The target is Fic (filamentation induced by cAMP protein) from Desulfovibrionaceae. The site on it consists mostly of loops, with a short stretch of helix alongside, and the binder is an 80-residue helical minibinder.

Target sequence: MPINPKEREKAIFIAKKNLASLVYDFQTLEGMPFTLPEVQTYLQGITVGGHKVEDEEKLKQQALAWKYLISLIEHNKFNFSKSVACDLQKIVAKDEALNPGEFRDGQVWIRGTGYVPPQHDGLDEKFEGLCLRIQRIKNNFEKGVIASLDMARNQYFYDGNKRTGLLMMNGIFISNGLMPFSVPSKSVLAYNTKMLDFYATGNEKTMFEFFEKEYAKEYPGFSVDMIGYTWKEK

Starting binder: MSRRQLKRLYLREFEKALNELAEELIKKKVKDEKAIKKAFRDFFKEKEKELSKVYSPEELEEMKKDYEETLVAFVKFALK

A model of the two together, with the target as the first chain:
Amino acid sequence: MPINPKEREKAIFIAKKNLASLVYDFQTLEGMPFTLPEVQTYLQGITVGGHKVEDEEKLKQQALAWKYLISLIEHNKFNFSKSVACDLQKIVAKDEALNPGEFRDGQVWIRGTGYVPPQHDGLDEKFEGLCLRIQRIKNNFEKGVIASLDMARNQYFYDGNKRTGLLMMNGIFISNGLMPFSVPSKSVLAYNTKMLDFYATGNEKTMFEFFEKEYAKEYPGFSVDMIGYTWKEK
Amino acid sequence: MSRRQLKRLYLREFEKALNELAEELIKKKVKDEKAIKKAFRDFFKEKEKELSKVYSPEELEEMKKDYEETLVAFVKFALK
């Protein structure tokens, strides 16, 4: 789809304005203890005390990853590629992941499901398949959601797979004039519960409906653009 | 190497060994849930000493519960 410069500029502006909320939601998804006011204070350059050093570093890395994503979009350098995904993951999971900025070179497991992610020597082929799939999808909301789900389930990295997937989703959203989105803090339990079913079955429908519902709550006008859209199983 | 990266390093070795356990159970066609759980608990007991170098007792108990459930589900699905 062609880039709409006016809508893209508006989406970038909203992402910058809502940066604290986006970072807060990311840290809540990761079980971190910061409050929204503390995240706001941190982004203003004011010291936030009373937390472990490692949590403060993780918060910094999540803020930097969002800022880097926005910068890529502003300079027309965002694209859905392995290199962009690896660059984002390197920032967002810098002090968490083994081999940050690279696809994993060993097996990983997802706790709480009978699904085991692919062997690492197949990850490049899986990601190429995702890129081809993204190219064939016309709806940009669907593109972004499918990308985040694929990246979470295939576990391309040792860590940061959900966050990197959500950053790549927002790259697609904002680049195409859709508003930025993060899993709301109050919906984290529902997100994690439904993701377990998705990991086990590979069935994207329930998670797509989750994202559609939560996005429409954040942006009430969005559901008008989704009227007549029907998820089709392939 | 950060503390979280060190935890991930120990976890990588644990998950590699867990994958080997899962493959063995599937090869032997172990479908009985109690047998799978016993195999996992014996396995975890052997691995717990190394994991305790980087994981707290509370973290280890959560890991034990979660990975037991995951292994049971995986092996039963694979043998279905």

The site's helical part holds Glu54, Asp55 and Lys58, and its loops supply residues from Lys94 to Val116, along with Tyr158 and Asp159. All structures and changes in binding described here are predicted, not measured. Each candidate is compared with the template, the best design up to that point.

What does N19Q do, given that binder Asn19, in helix 1, lies against target Gln107 and Trp109? Predicted binding is essentially unchanged, and the template stays. The longer amide keeps the Trp109 contact but leaves Gln107, so extra reach seems to offer nothing.

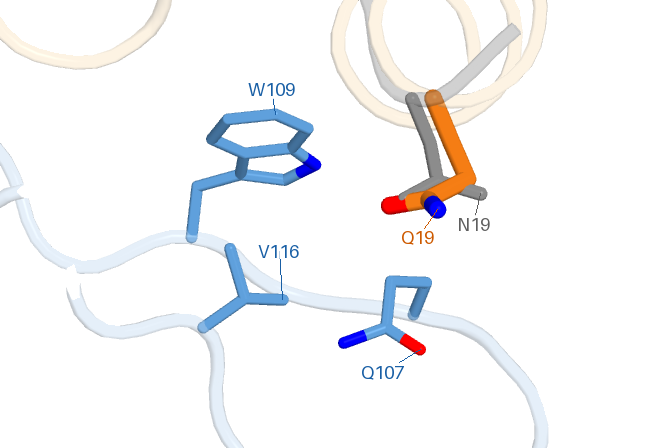
N19Q with target Gln107, Trp109 and Val116; in the close-ups, the old side chain is gray, the new one orange and the target's residues blue. Dashes in these pictures mark polar contacts in a single prediction; only those that persist from model to model count as bonds in the text.

Binder Phe74, in helix 3, rests on target Trp109, Gly114 and Val116. How does F74H fare? It brings a large predicted gain and becomes the template. Histidine keeps those contacts and adds a hydrogen bond to the Gly114 backbone. A polar side chain probably suits this exposed loop backbone better than a purely hydrophobic ring.

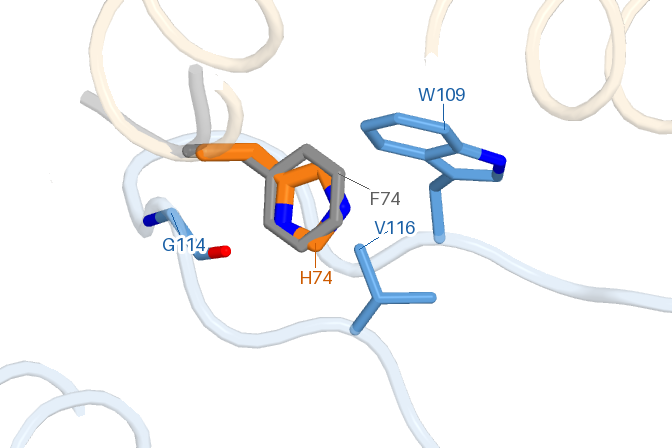
F74H with target Trp109, Gly114 and Val116.

In helix 1, binder Glu15 touches target Val108 and Trp109 and hydrogen-bonds to the Trp109 backbone. What follows from E15M? The candidate is a much poorer predicted binder and is dropped. Met15 touches only Trp109, and binder Asn19 loses target Gln107, although binder Leu71 gains contact with Trp109. Methionine cannot replace the carboxylate's hydrogen bonding, which likely anchors this loop.

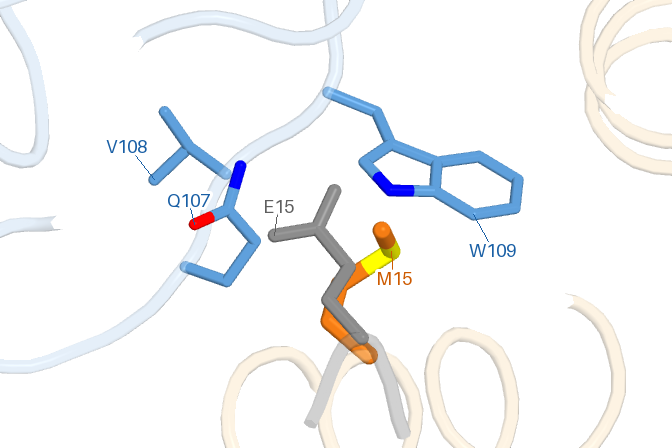
E15M with target Gln107, Val108 and Trp109.

What about L71W, at a helix 3 leucine that only grazes target Trp109? The predicted loss is large, and the template is kept. The candidate cannot be placed on the target with confidence, so there are no new contacts to interpret. The bulky ring may disturb the binder's own packing.

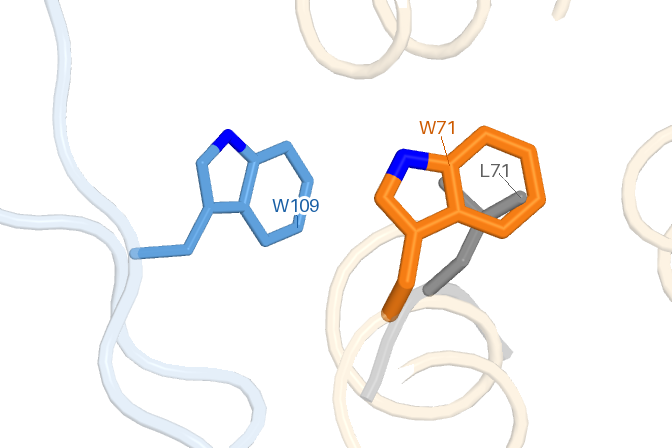
L71W, laid onto the earlier design's pose, with target Trp109.

In the current template, binder Asn19 contacts target Gln107. What is the effect of N19T? The edit is predicted to improve binding and is carried forward. Thr19 keeps Gln107 and forms a hydrogen bond to target Trp109, while binder Glu15 gives up its own backbone's bond to that residue. A short side chain may place its hydroxyl where neither amide offers a useful partner.

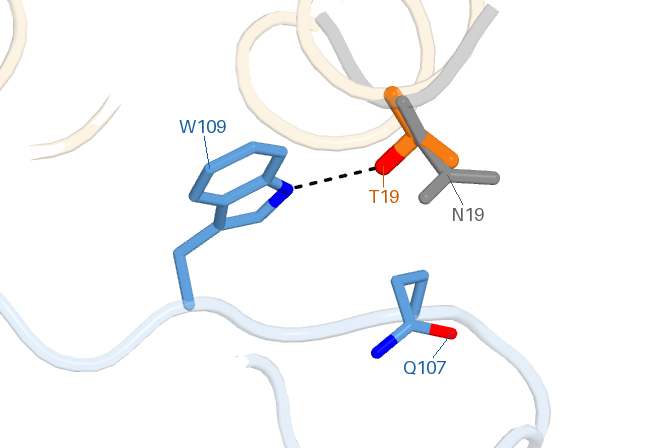
N19T with target Gln107 and Trp109.

Binder Arg8, in helix 1, lies on target Leu98 and Tyr158 and hydrogen-bonds to the Tyr158 backbone. How does R8W compare? The predicted effect is strongly negative, and the edit is discarded. Trp8 keeps both neighbors, reaches Val108 and Asp159, and trades the backbone bond for one to Asp159. These wider contacts do not explain the loss, though a flexible, positive side chain may fit better near the target's acidic residues.

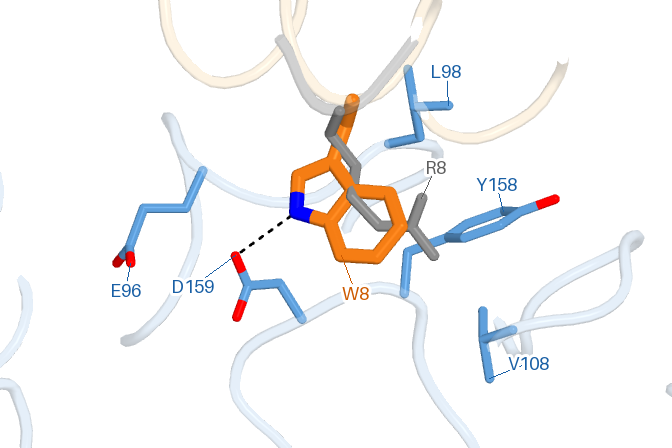
R8W with target Glu96, Leu98, Val108, Tyr158 and Asp159.

What happens with T70S, where the helix 3 threonine touches target Trp109 and hydrogen-bonds to the Gly112 backbone? The candidate is a better predicted binder and takes over as template. Ser70 stays on Trp109 and bonds to the backbone of Ile110, Gly112 and Thr113. Binder Glu69 now meets target Gly112, while binder Arg8 leaves target Tyr158. Removing the methyl group plausibly lets the hydroxyl settle into the loop's turn.

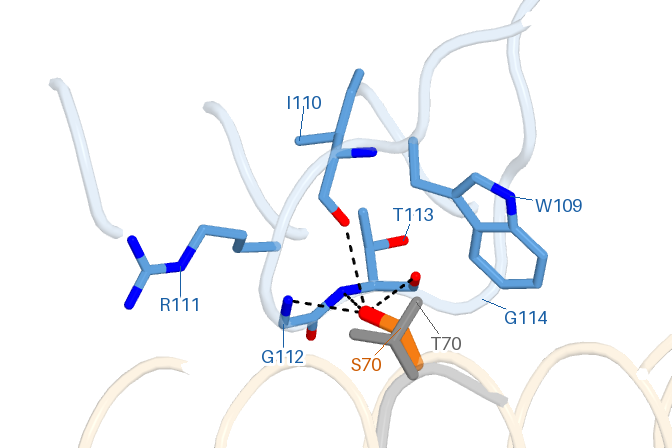
T70S with target Trp109, Ile110, Arg111, Gly112, Thr113 and Gly114.

Binder Leu18, in helix 1, sits against target Trp109. What does L18W do there? It is predicted to impair binding severely and is set aside. Trp18 still touches Trp109, and binder Thr19 now packs there too. However, binder Arg3 and Arg12 lose their salt bridges to target Glu54 and Asp105, respectively, and binder Glu15 loses target Val108. Such distant losses suggest that the large ring shifts the whole helix.

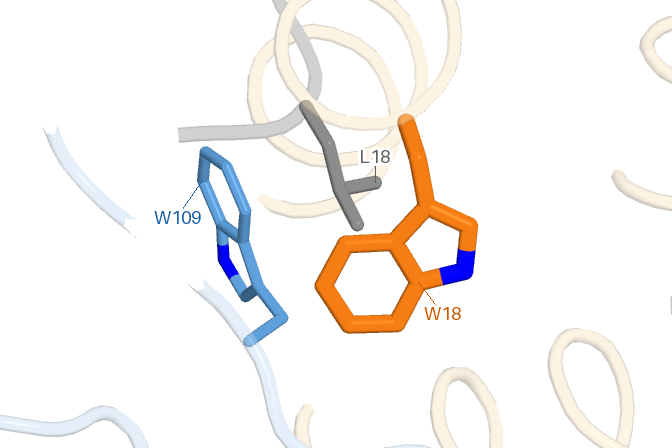
L18W with target Trp109.

How does E62L fare, given that binder Glu62, in helix 3, only brushes target Arg111? The predicted effect is neutral, so the template stands. Leucine is just as marginal to Arg111, and binder Arg8 regains target Tyr158. The position seems too peripheral for its charge to matter.

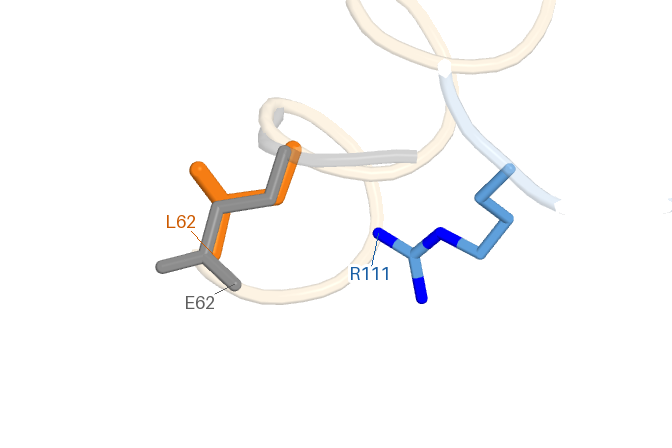
E62L with target Arg111.

Near the start of helix 1, binder Gln5 hydrogen-bonds to the backbone of target Lys94 and Ala97 and lies against Asp95 and Glu96. What comes of Q5A? The result is a predicted loss, and glutamine stays. Ala5 makes only a backbone-to-backbone hydrogen bond with Asp95, probably because a methyl group has neither the reach nor the polarity to hold this loop.

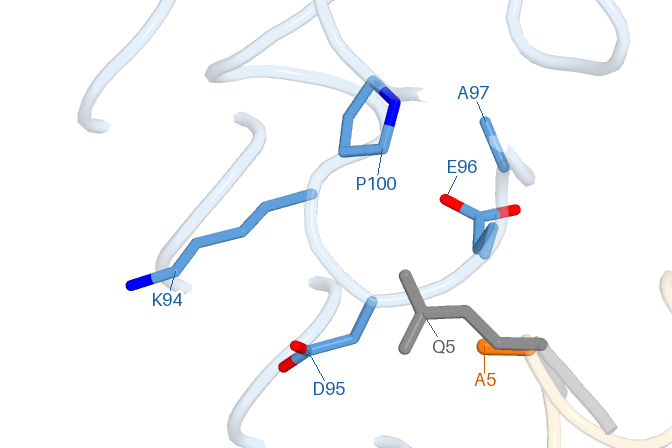
Q5A with target Lys94, Asp95, Glu96, Ala97 and Pro100.

Binder Arg4, also in helix 1, touches target Glu54 and Glu96, bonds to the Glu54 backbone and forms a salt bridge with Asp55, close to the positive Lys58. What does R4M change? Predicted binding holds about level, and the edit is not adopted. Met4 lacks the polar bonds but lies against Glu54, Lys58, Asp95 and Glu96, and binder Arg3 now packs against Glu54. Added packing and relief from charge repulsion may offset the lost bonds.

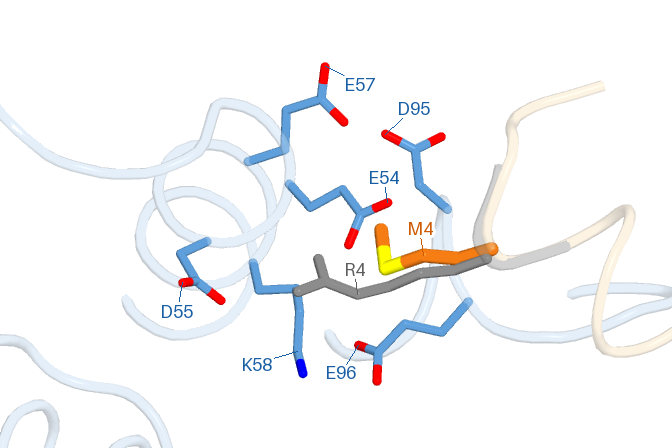
R4M with target Glu54, Asp55, Glu57, Lys58, Asp95 and Glu96.

What about H74S, when binder His74 contacts target Trp109, Gly114 and Val116 and bonds to the Gly114 backbone? The candidate is about an equal predicted binder, and histidine is retained. Ser74 loses Val116 and the hydrogen bond, while binder Arg8 and Tyr67 pick up target Tyr158 and Trp109, respectively. That bond therefore looks dispensable, and histidine's advantage over phenylalanine may owe more to polarity or smaller size.

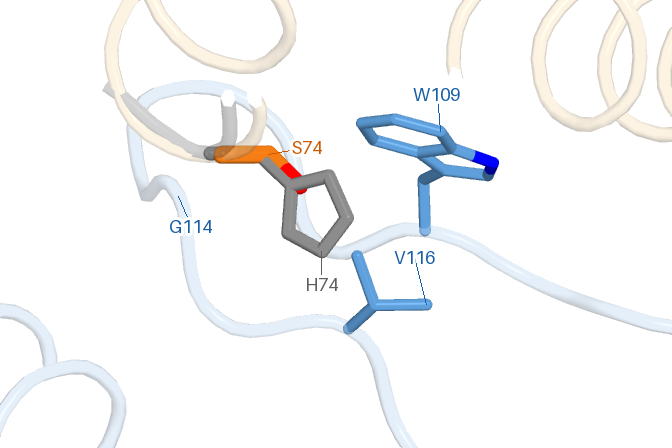
H74S with target Trp109, Gly114 and Val116.

Binder Leu71 still makes only glancing contact with target Trp109. What is the effect of L71K? A large predicted loss leaves the template in place. Lys71 packs against Trp109 and binder Ser70 against target Thr113, but binder Arg3, Tyr67 and Glu69 lose their respective contacts with target Glu54, Arg111 and Gly112. Together with the tryptophan result, this suggests that leucine supports the binder's shape in a way that bulky or charged replacements cannot.

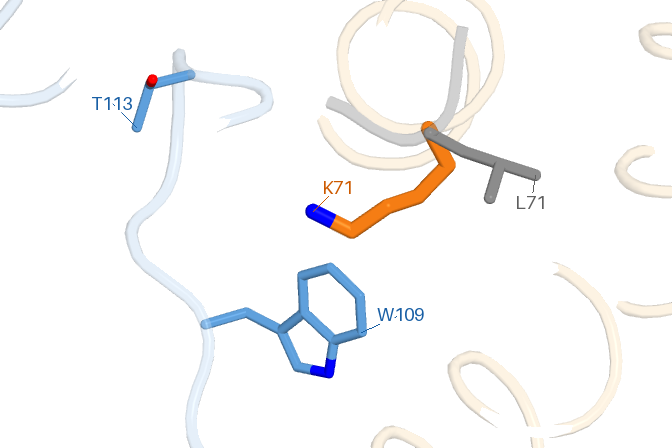
L71K with target Trp109 and Thr113.

How does E15M behave in the present template, where binder Glu15 touches target Val108 and Trp109 and its side chain bonds to the Trp109 backbone? The predicted effect is negative, though less so than before, and glutamate stays. Met15 keeps both packing contacts this time, which points to the missing hydrogen bond as the likely cost.

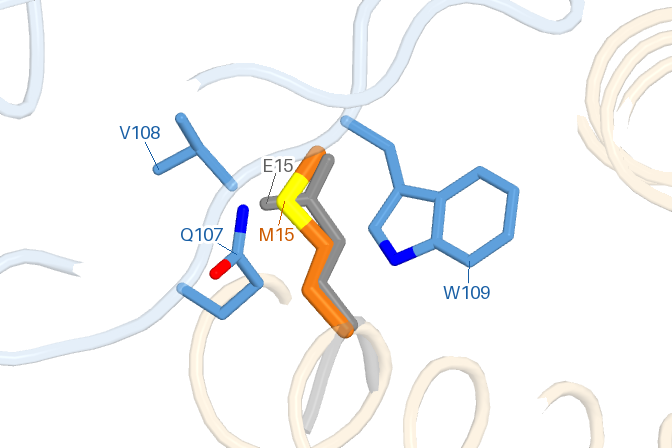
E15M with target Gln107, Val108 and Trp109.

And what does L18I do to the binder leucine resting on target Trp109? There is no appreciable predicted gain or loss, and the template is unchanged. Isoleucine makes the same contact, so a hydrophobic side chain of similar size appears sufficient.

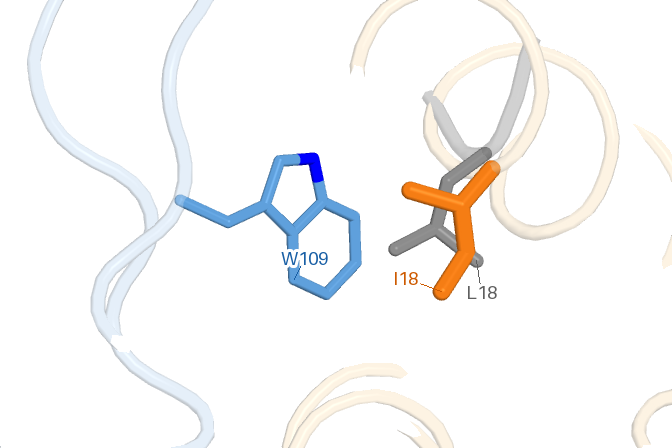
L18I with target Trp109.

The best design overall carries F74H, N19T and T70S. It is a much better predicted binder than the starting design, and its interface is modelled with confidence.

Final binder: MSRRQLKRLYLREFEKALTELAEELIKKKVKDEKAIKKAFRDFFKEKEKELSKVYSPEELEEMKKDYEESLVAHVKFALK

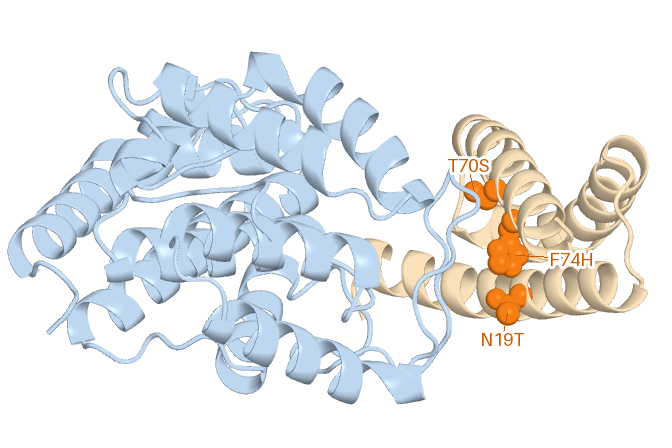
The whole final complex, with the target pale blue, the binder pale orange and the side chains that differ from the start as orange spheres.

The predictions favor a binder that surrounds target Trp109 with modestly sized side chains and offers polar partners to the loop it sits in. On the binder, that means glutamate at 15, threonine at 19, serine at 70, histidine or serine at 74, and leucine or isoleucine at 18. Further along the site, they favor keeping binder Gln5 for the backbone of target Lys94 and Ala97, and binder Arg8 beside target Leu98.

Binder Arg12 and Asp66 form modelled salt bridges with target Asp105 and Arg111, respectively, but neither was varied. Binder positions 4 and 62 tolerate the uncharged replacements tried. The predictions argue against tryptophan at 8, 18 or 71, lysine in place of Leu71, and removing the hydrogen-bonding side chains at 5 and 15.